# Side-chain substitutions in a minibinder against a PNKP phosphatase domain protein

Target sequence: MKFLVMEAAIFDIDGVIADVSERLRKALEPFGKKSVEALSRDEKKKFWEEFLNPQLLKLDKPKIEVINHVRRLSERGIRIIIVTGRSREKQKDGTIEQLKSWDIPYHEIYFRGKNDLRKEEIYKRSVIKSLLKKGYRIIELWEDNQKVIDSIRDLIPEAKIVKVEG

Starting binder sequence: NRQRERDYARAKDRRDYLKRLLAVVRRKLREAERAGDNPEEVAELKELVAFIRDNLRMVRRAMRELRQ

The target is a polynucleotide kinase (PNKP) phosphatase domain-containing protein from the TACK group, possibly a single domain of it. The site combines a basic helical stretch (Arg125, Lys129, Lys133), nonpolar side chains (Phe3, Val5, Leu132, Leu155, Pro157) and loops bearing Gly135, Arg137 and Glu158. The 68-residue binder lays helix 1 mainly against the loops and helix 2 along the basic stretch.

All structures and outcomes here reflect how a prediction model sees the interface, and none is measured. Each candidate is made from, and compared with, the baseline, meaning the best design so far.

## The basic stretch and the Pro157 edge

Glu44→Asp in binder helix 2 is predicted to be helpful and enters the baseline. Both acids lie against target Lys129 and form a salt bridge with it. The shorter side chain may hold that charge pair with less freedom of movement, but the contacts alone do not explain the gain.

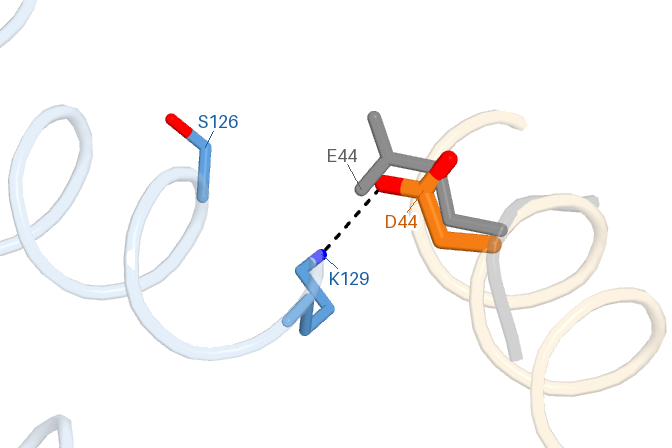
Glu44→Asp beside target Ser126 and Lys129, with the old side chain gray, the new one orange and target residues blue. Dashes in these pictures mark polar contacts in a single prediction; the text counts only contacts that most of the models share.

Val24→Trp in helix 1 is predicted to be severely harmful. Valine rests on target Pro157, whereas the tryptophan candidate cannot be placed reliably on the target. A bulky indole may not fit where a small branched group does.

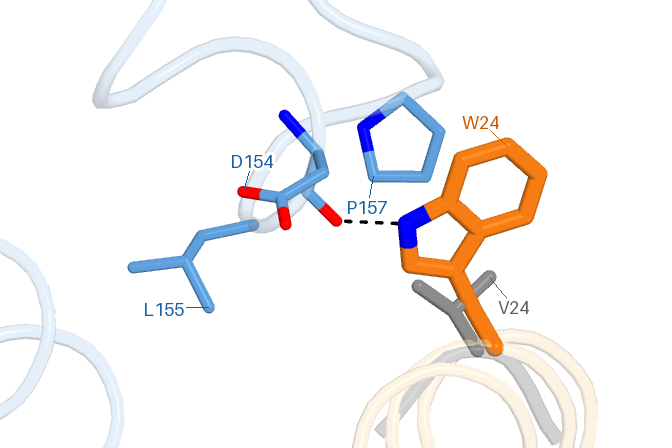
Val24→Trp near target Asp154, Leu155 and Pro157.

For Glu41→Trp in helix 2, the predicted effect is very harmful. Glutamate forms salt bridges with target Arg125 and Lys129, and with tryptophan no trustworthy binding arrangement emerges. Either lost charge or added bulk could be responsible.

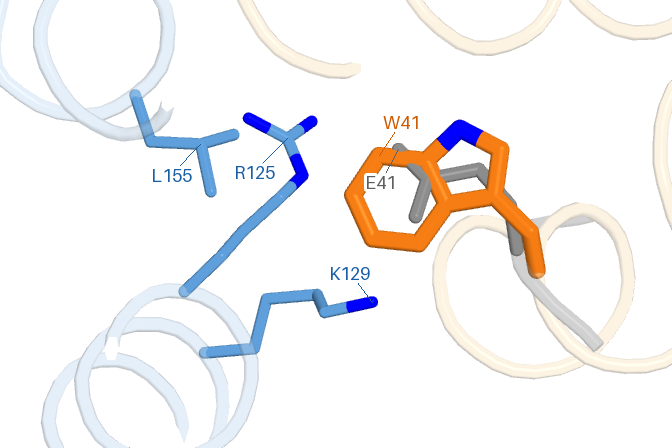
Glu41→Trp, laid onto the baseline pose, with target Arg125, Lys129 and Leu155.

Glu41→Ala is predicted to be severely harmful too, again leaving the binder's placement uncertain. Since a small replacement fares as poorly as a large one, losing the acid opposite target Arg125 and Lys129 is the likelier shared cause in this baseline.

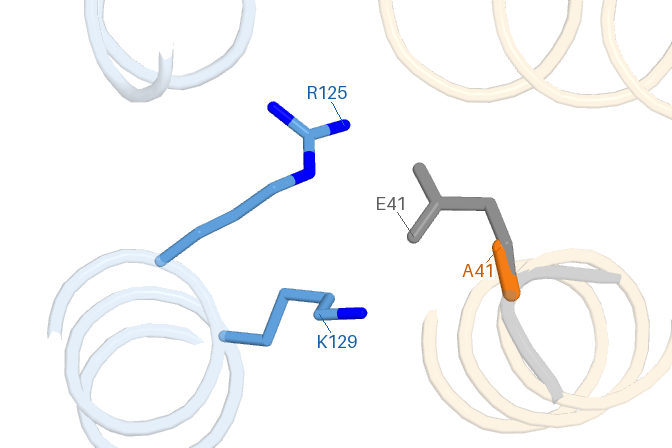
Glu41→Ala, laid onto the baseline pose, with target Arg125 and Lys129.

## The Arg137 loop and the Leu132–Leu155 patch

In helix 1, Tyr17→Glu is predicted to be strongly harmful. The tyrosine ring lies against target Arg137, while the glutamate candidate has no dependable pose. An acid could in principle pair with arginine, but it gives up the ring's flat surface and may be repelled by target Glu158.

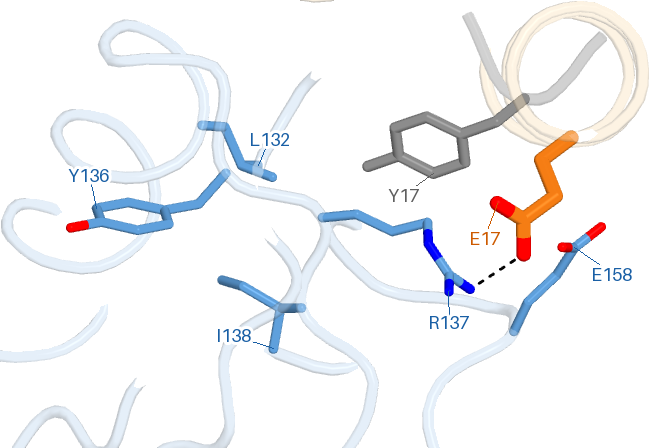
Tyr17→Glu near target Arg137, Ile138 and Glu158.

Arg14→Tyr in helix 1 and Phe51→Ile in helix 2 are together predicted to be helpful, and both join Asp44 in the baseline. Tyr14 keeps arginine's hydrogen bond to the backbone of target Gly135 and adds packing against target Phe3, Val5, Gly135 and Arg137. Phe51 touches target Lys133 and Gly135, whereas Ile51 touches Leu132 and Lys133.

The binder also shifts: its Tyr17 meets target Glu158, its Leu21 meets target Pro157, and its Asp44 pairs with target Arg125. Binder Glu41 loses its salt bridges, so they appear dispensable in this pose. Better nonpolar packing is a plausible source of the gain, but neither substitution can take the credit alone.

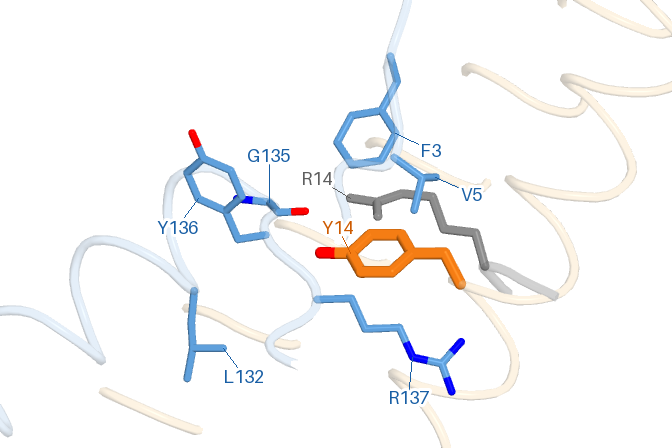
Arg14→Tyr among target Phe3, Val5, Gly135 and Arg137.

Tyr14→Val is predicted to be harmful. Valine still touches target Phe3 and Val5 but loses Gly135 and Arg137, including the backbone hydrogen bond. The pose moves, and among other changes binder Leu48 trades target Leu155 for Leu132. Tyrosine's value probably lies in spanning both target loops.

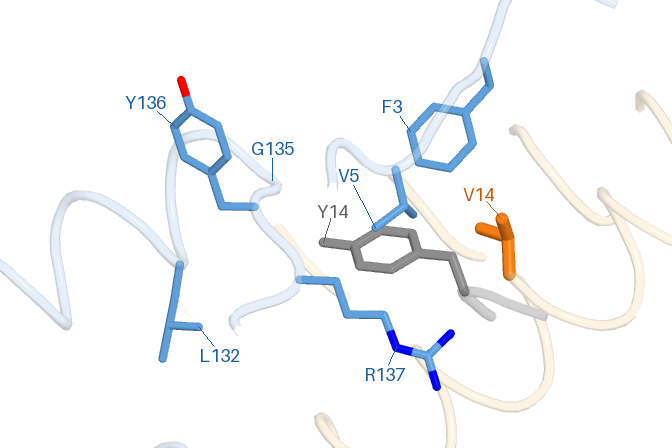
Tyr14→Val among target Phe3, Val5, Gly135 and Arg137.

The helix 2 substitution Leu48→Ile is predicted to be helpful and is carried forward. Leucine contacts target Leu155, and isoleucine contacts Lys129 as well. Branching nearer the backbone may suit a surface made of leucine and the hydrocarbon part of lysine. Binder Ala11 and Val24 also settle against target Phe3 and Pro157, respectively, while binder Tyr14 stops packing against target Gly135.

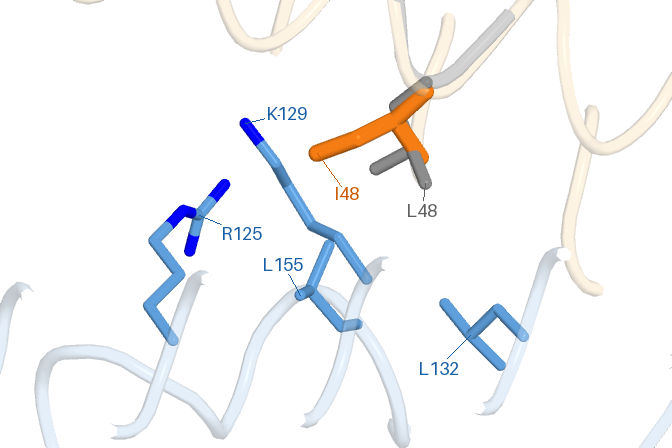
Leu48→Ile beside target Lys129, Leu132 and Leu155.

Tyr17→Phe is predicted to be harmless but brings no gain, so tyrosine stays. Either ring lies against target Arg137 and Glu158, suggesting that the hydroxyl matters little. Nearby, binder Tyr14 exchanges packing against target Arg137 for Gly135.

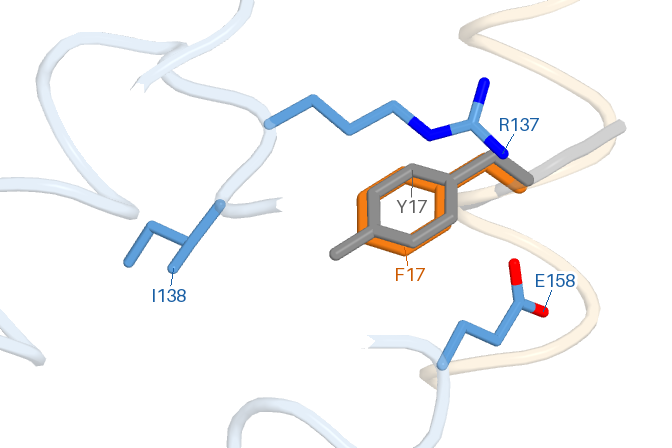
Tyr17→Phe beside target Arg137, Ile138 and Glu158.

A candidate combining Asp7→Thr in helix 1 with Ile48→Phe is predicted to be harmful. Binder position 7 has no consistent target contact in either form. Phe48 keeps target Leu155 but swaps Lys129 for Leu132. Binder Val24 leaves target Pro157, although binder Arg10 gains a hydrogen bond to the backbone of target Val5. The larger ring may disturb the fit, but the two substitutions are not tested apart.

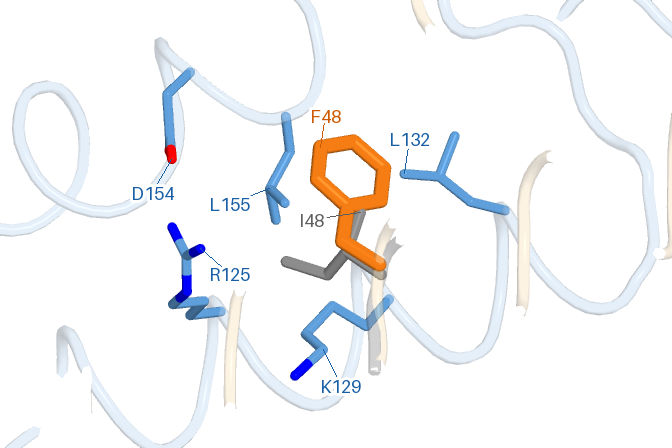
Ile48→Phe near target Lys129, Leu132 and Leu155.

With Ile51→Met, the predicted effect is neutral, and the baseline keeps isoleucine. Both side chains cover target Leu132 and Lys133, so this spot seems to accept a flexible nonpolar chain as readily as a branched one.

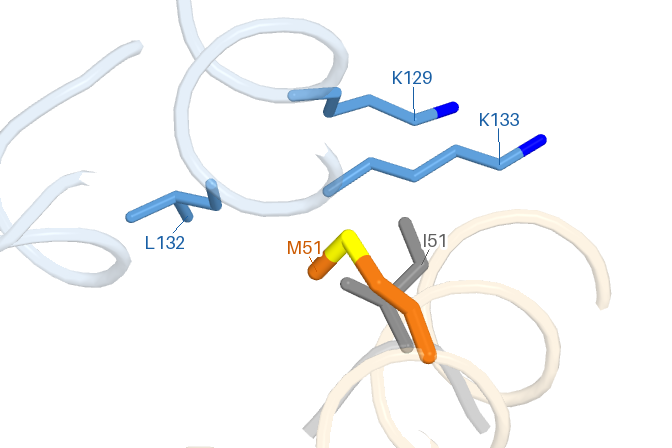
Ile51→Met beside target Lys129, Leu132 and Lys133.

Tyr17→Asp is predicted to be harmful. In place of ring packing, aspartate forms a salt bridge with target Arg137, but it also sits against the negative charge of target Glu158. Binder Asp13 loses its own bridge to that arginine, and binder Ala11 leaves target Phe3. The candidate appears merely to exchange one charge pair for another while adding repulsion.

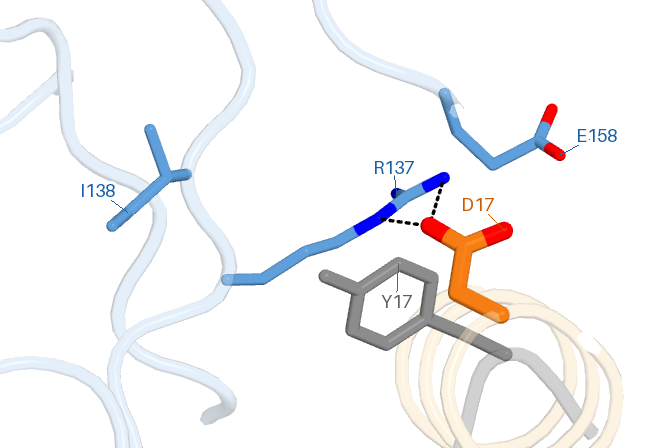
Tyr17→Asp beside target Arg137, Ile138 and Glu158.

## The backbone around Leu132 and the binder's amino terminus

Asn55→Tyr in helix 2 is predicted to be harmful. Asparagine hydrogen-bonds to the backbone of target Leu132; tyrosine bonds to that of Lys134 and lies against Lys134 and Gly135. Salt bridges along helix 2 rearrange, binder Ile51 loses target Leu132, and binder Tyr14 loses target Arg137. The longer side chain may make its new contacts at its neighbours' expense.

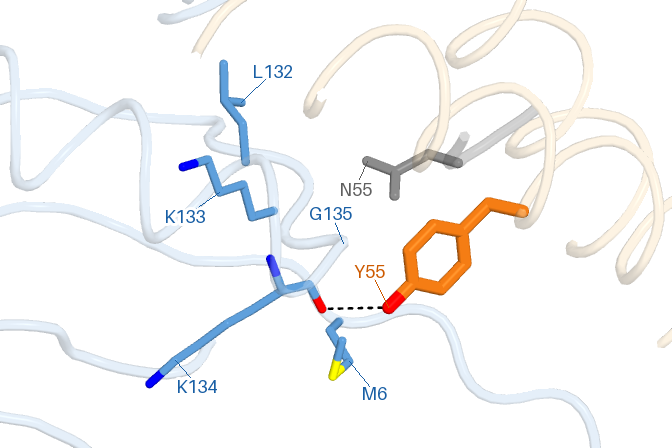
Asn55→Tyr near target Leu132, Lys133, Lys134 and Gly135.

Near the start of helix 1, Arg4→His is predicted to be harmless, with no advantage, and is not kept. Neither residue engages the target steadily, which fits a position outside the interface.

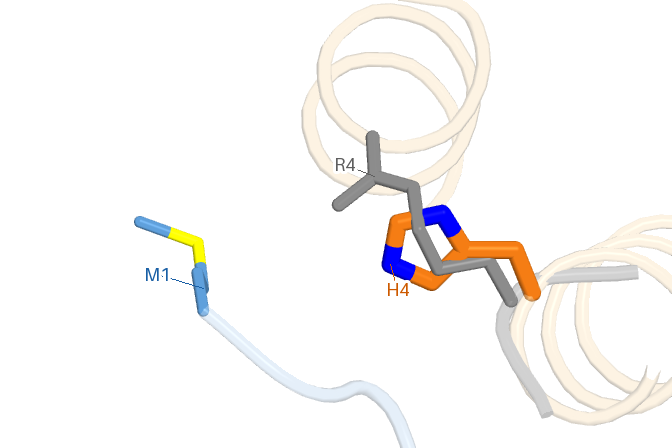
Arg4→His with target Met1.

## The target loops and the Lys133 rim

Together, Tyr17→Gln and Asn55→Trp are predicted to be very harmful. Gln17 keeps contact with target Arg137 but not Glu158. Trp55 retains the hydrogen bond to the backbone of target Leu132, adds another to that of Lys133, and touches Phe3, Lys134 and Gly135. Meanwhile, binder Val24 parts from target Pro157. Extra contacts do not guarantee a better design, and either substitution could be responsible here.

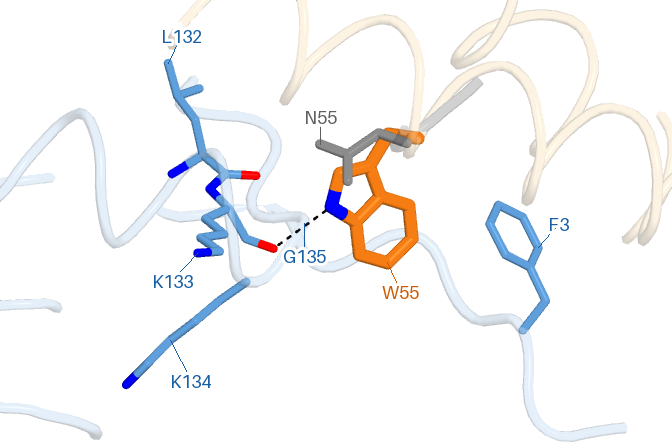
Asn55→Trp among target Phe3, Leu132, Lys133, Lys134 and Gly135.

The prediction for Tyr17→Thr is that it is harmful. Threonine hydrogen-bonds to target Arg137 and Glu158 but packs against Glu158 only. Binder Tyr14 moves its hydrogen bond from the backbone of target Gly135 to that of Tyr136, and binder Ala11 loses target Phe3. As with aspartate, polar contacts seem a poor substitute for an aromatic face.

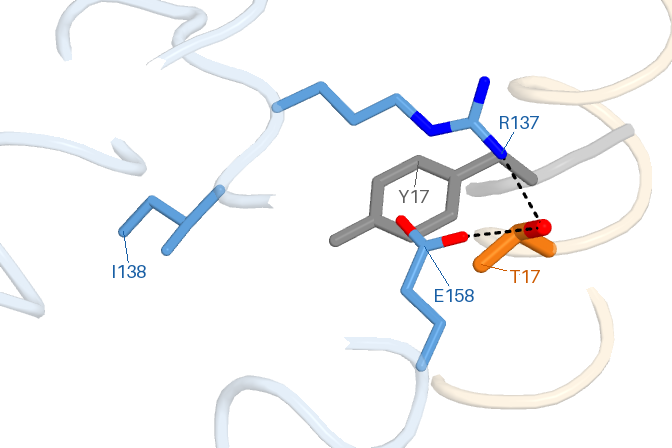
Tyr17→Thr beside target Arg137, Ile138 and Glu158.

Tyr14→Val with Arg20→Lys, both in helix 1, is predicted to be severely harmful. Val14 reaches only target Val5, giving up Phe3, Gly135 and Arg137, and binder Ala11 and Val59 also lose target Phe3. Lys20 preserves the salt bridge to target Glu158 and avoids arginine's close approach to the like charge of target Arg137. The earlier valine candidate implicates position 14, though the larger penalty could reflect the lysine or the changed baseline.

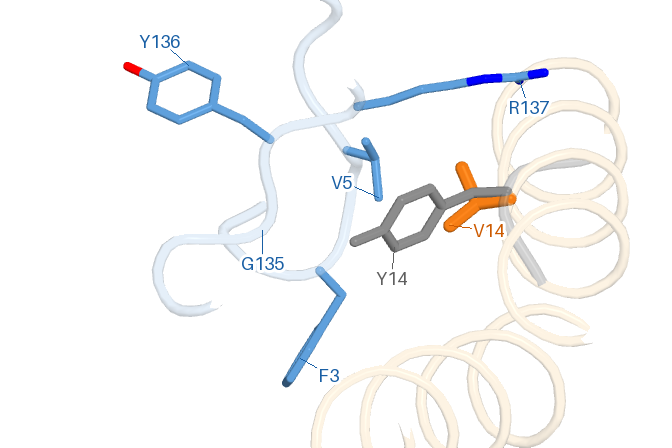
Tyr14→Val near target Phe3, Val5, Gly135 and Arg137.

Pairing Asp13→Ser in helix 1 with Ile51→Met is predicted to be neutral, leaving the baseline unchanged. Serine only grazes target Arg137, where aspartate forms a salt bridge, and Met51 preserves contact with target Leu132 and Lys133. Because methionine alone is also neutral, that bridge probably contributes little.

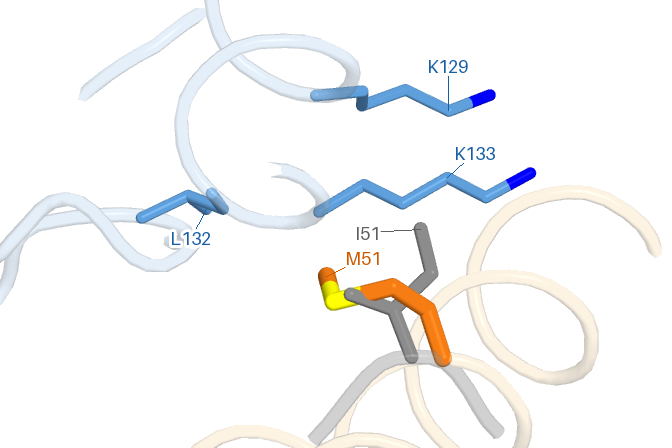
Ile51→Met, from the paired candidate, with target Lys129, Leu132 and Lys133.

Ile51→Glu is predicted to be harmful. Glutamate touches target Lys133 without forming a salt bridge and loses target Leu132. Despite the nearby lysines, this position seems better served by a nonpolar side chain.

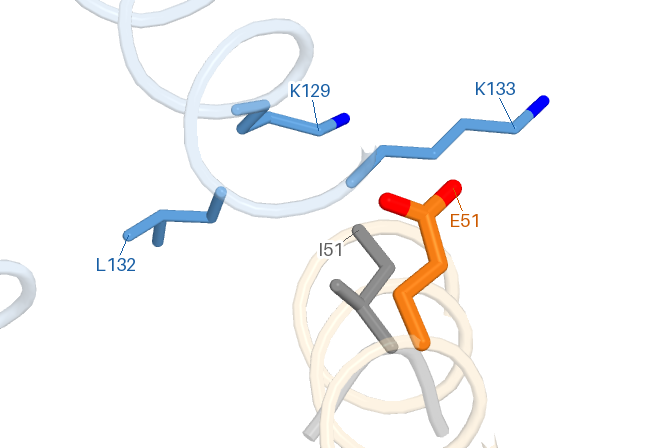
Ile51→Glu beside target Lys129, Leu132 and Lys133.

## The whole interface

The best design carries Arg14→Tyr, Glu44→Asp, Leu48→Ile and Phe51→Ile. It ranks far above the starting binder, and its interface is predicted with confidence.

Final binder sequence: NRQRERDYARAKDYRDYLKRLLAVVRRKLREAERAGDNPEEVADLKEIVAIIRDNLRMVRRAMRELRQ

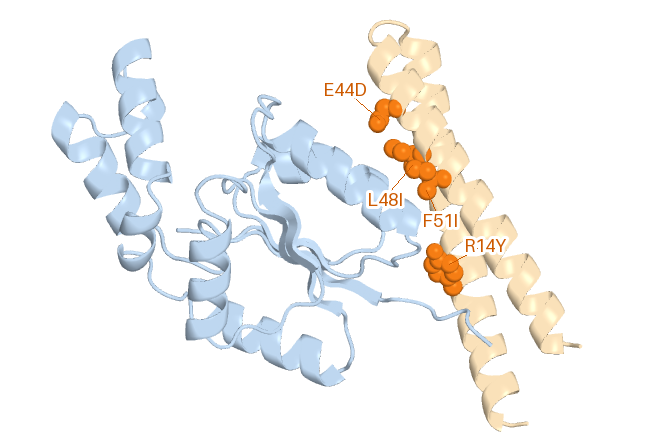
The final complex, with the target pale blue, the binder pale orange and side chains that differ from the start as orange spheres.

On binder helix 1, the predictions favor aromatic residues against the target loops. Tyrosine at position 14 spans target Phe3, Val5 and Arg137 while hydrogen-bonding to the Gly135 backbone, and tyrosine or phenylalanine at 17 covers target Arg137 and Glu158. A compact valine at 24 suits target Pro157.

On helix 2, they favor aspartate at 44, facing target Arg125 and Lys129, and isoleucine at 48, against target Lys129 and Leu155. Position 51 takes isoleucine or methionine over target Leu132 and Lys133, and asparagine at 55 bonds to the target backbone. Glutamate at 41 is worth retaining, although its replacements are tested only before the pose shifts. Positions 4 and 13 appear more forgiving.

The predictions disfavor valine at 14, acidic or small polar residues at 17, an acid at 51, and large rings at 24, 55 and possibly 48. Although this target surface is rich in charges, the modelled interface does better when positions 14, 17, 48 and 51 offer well-fitted aromatic or aliphatic side chains, with acids placed beside them along the basic stretch.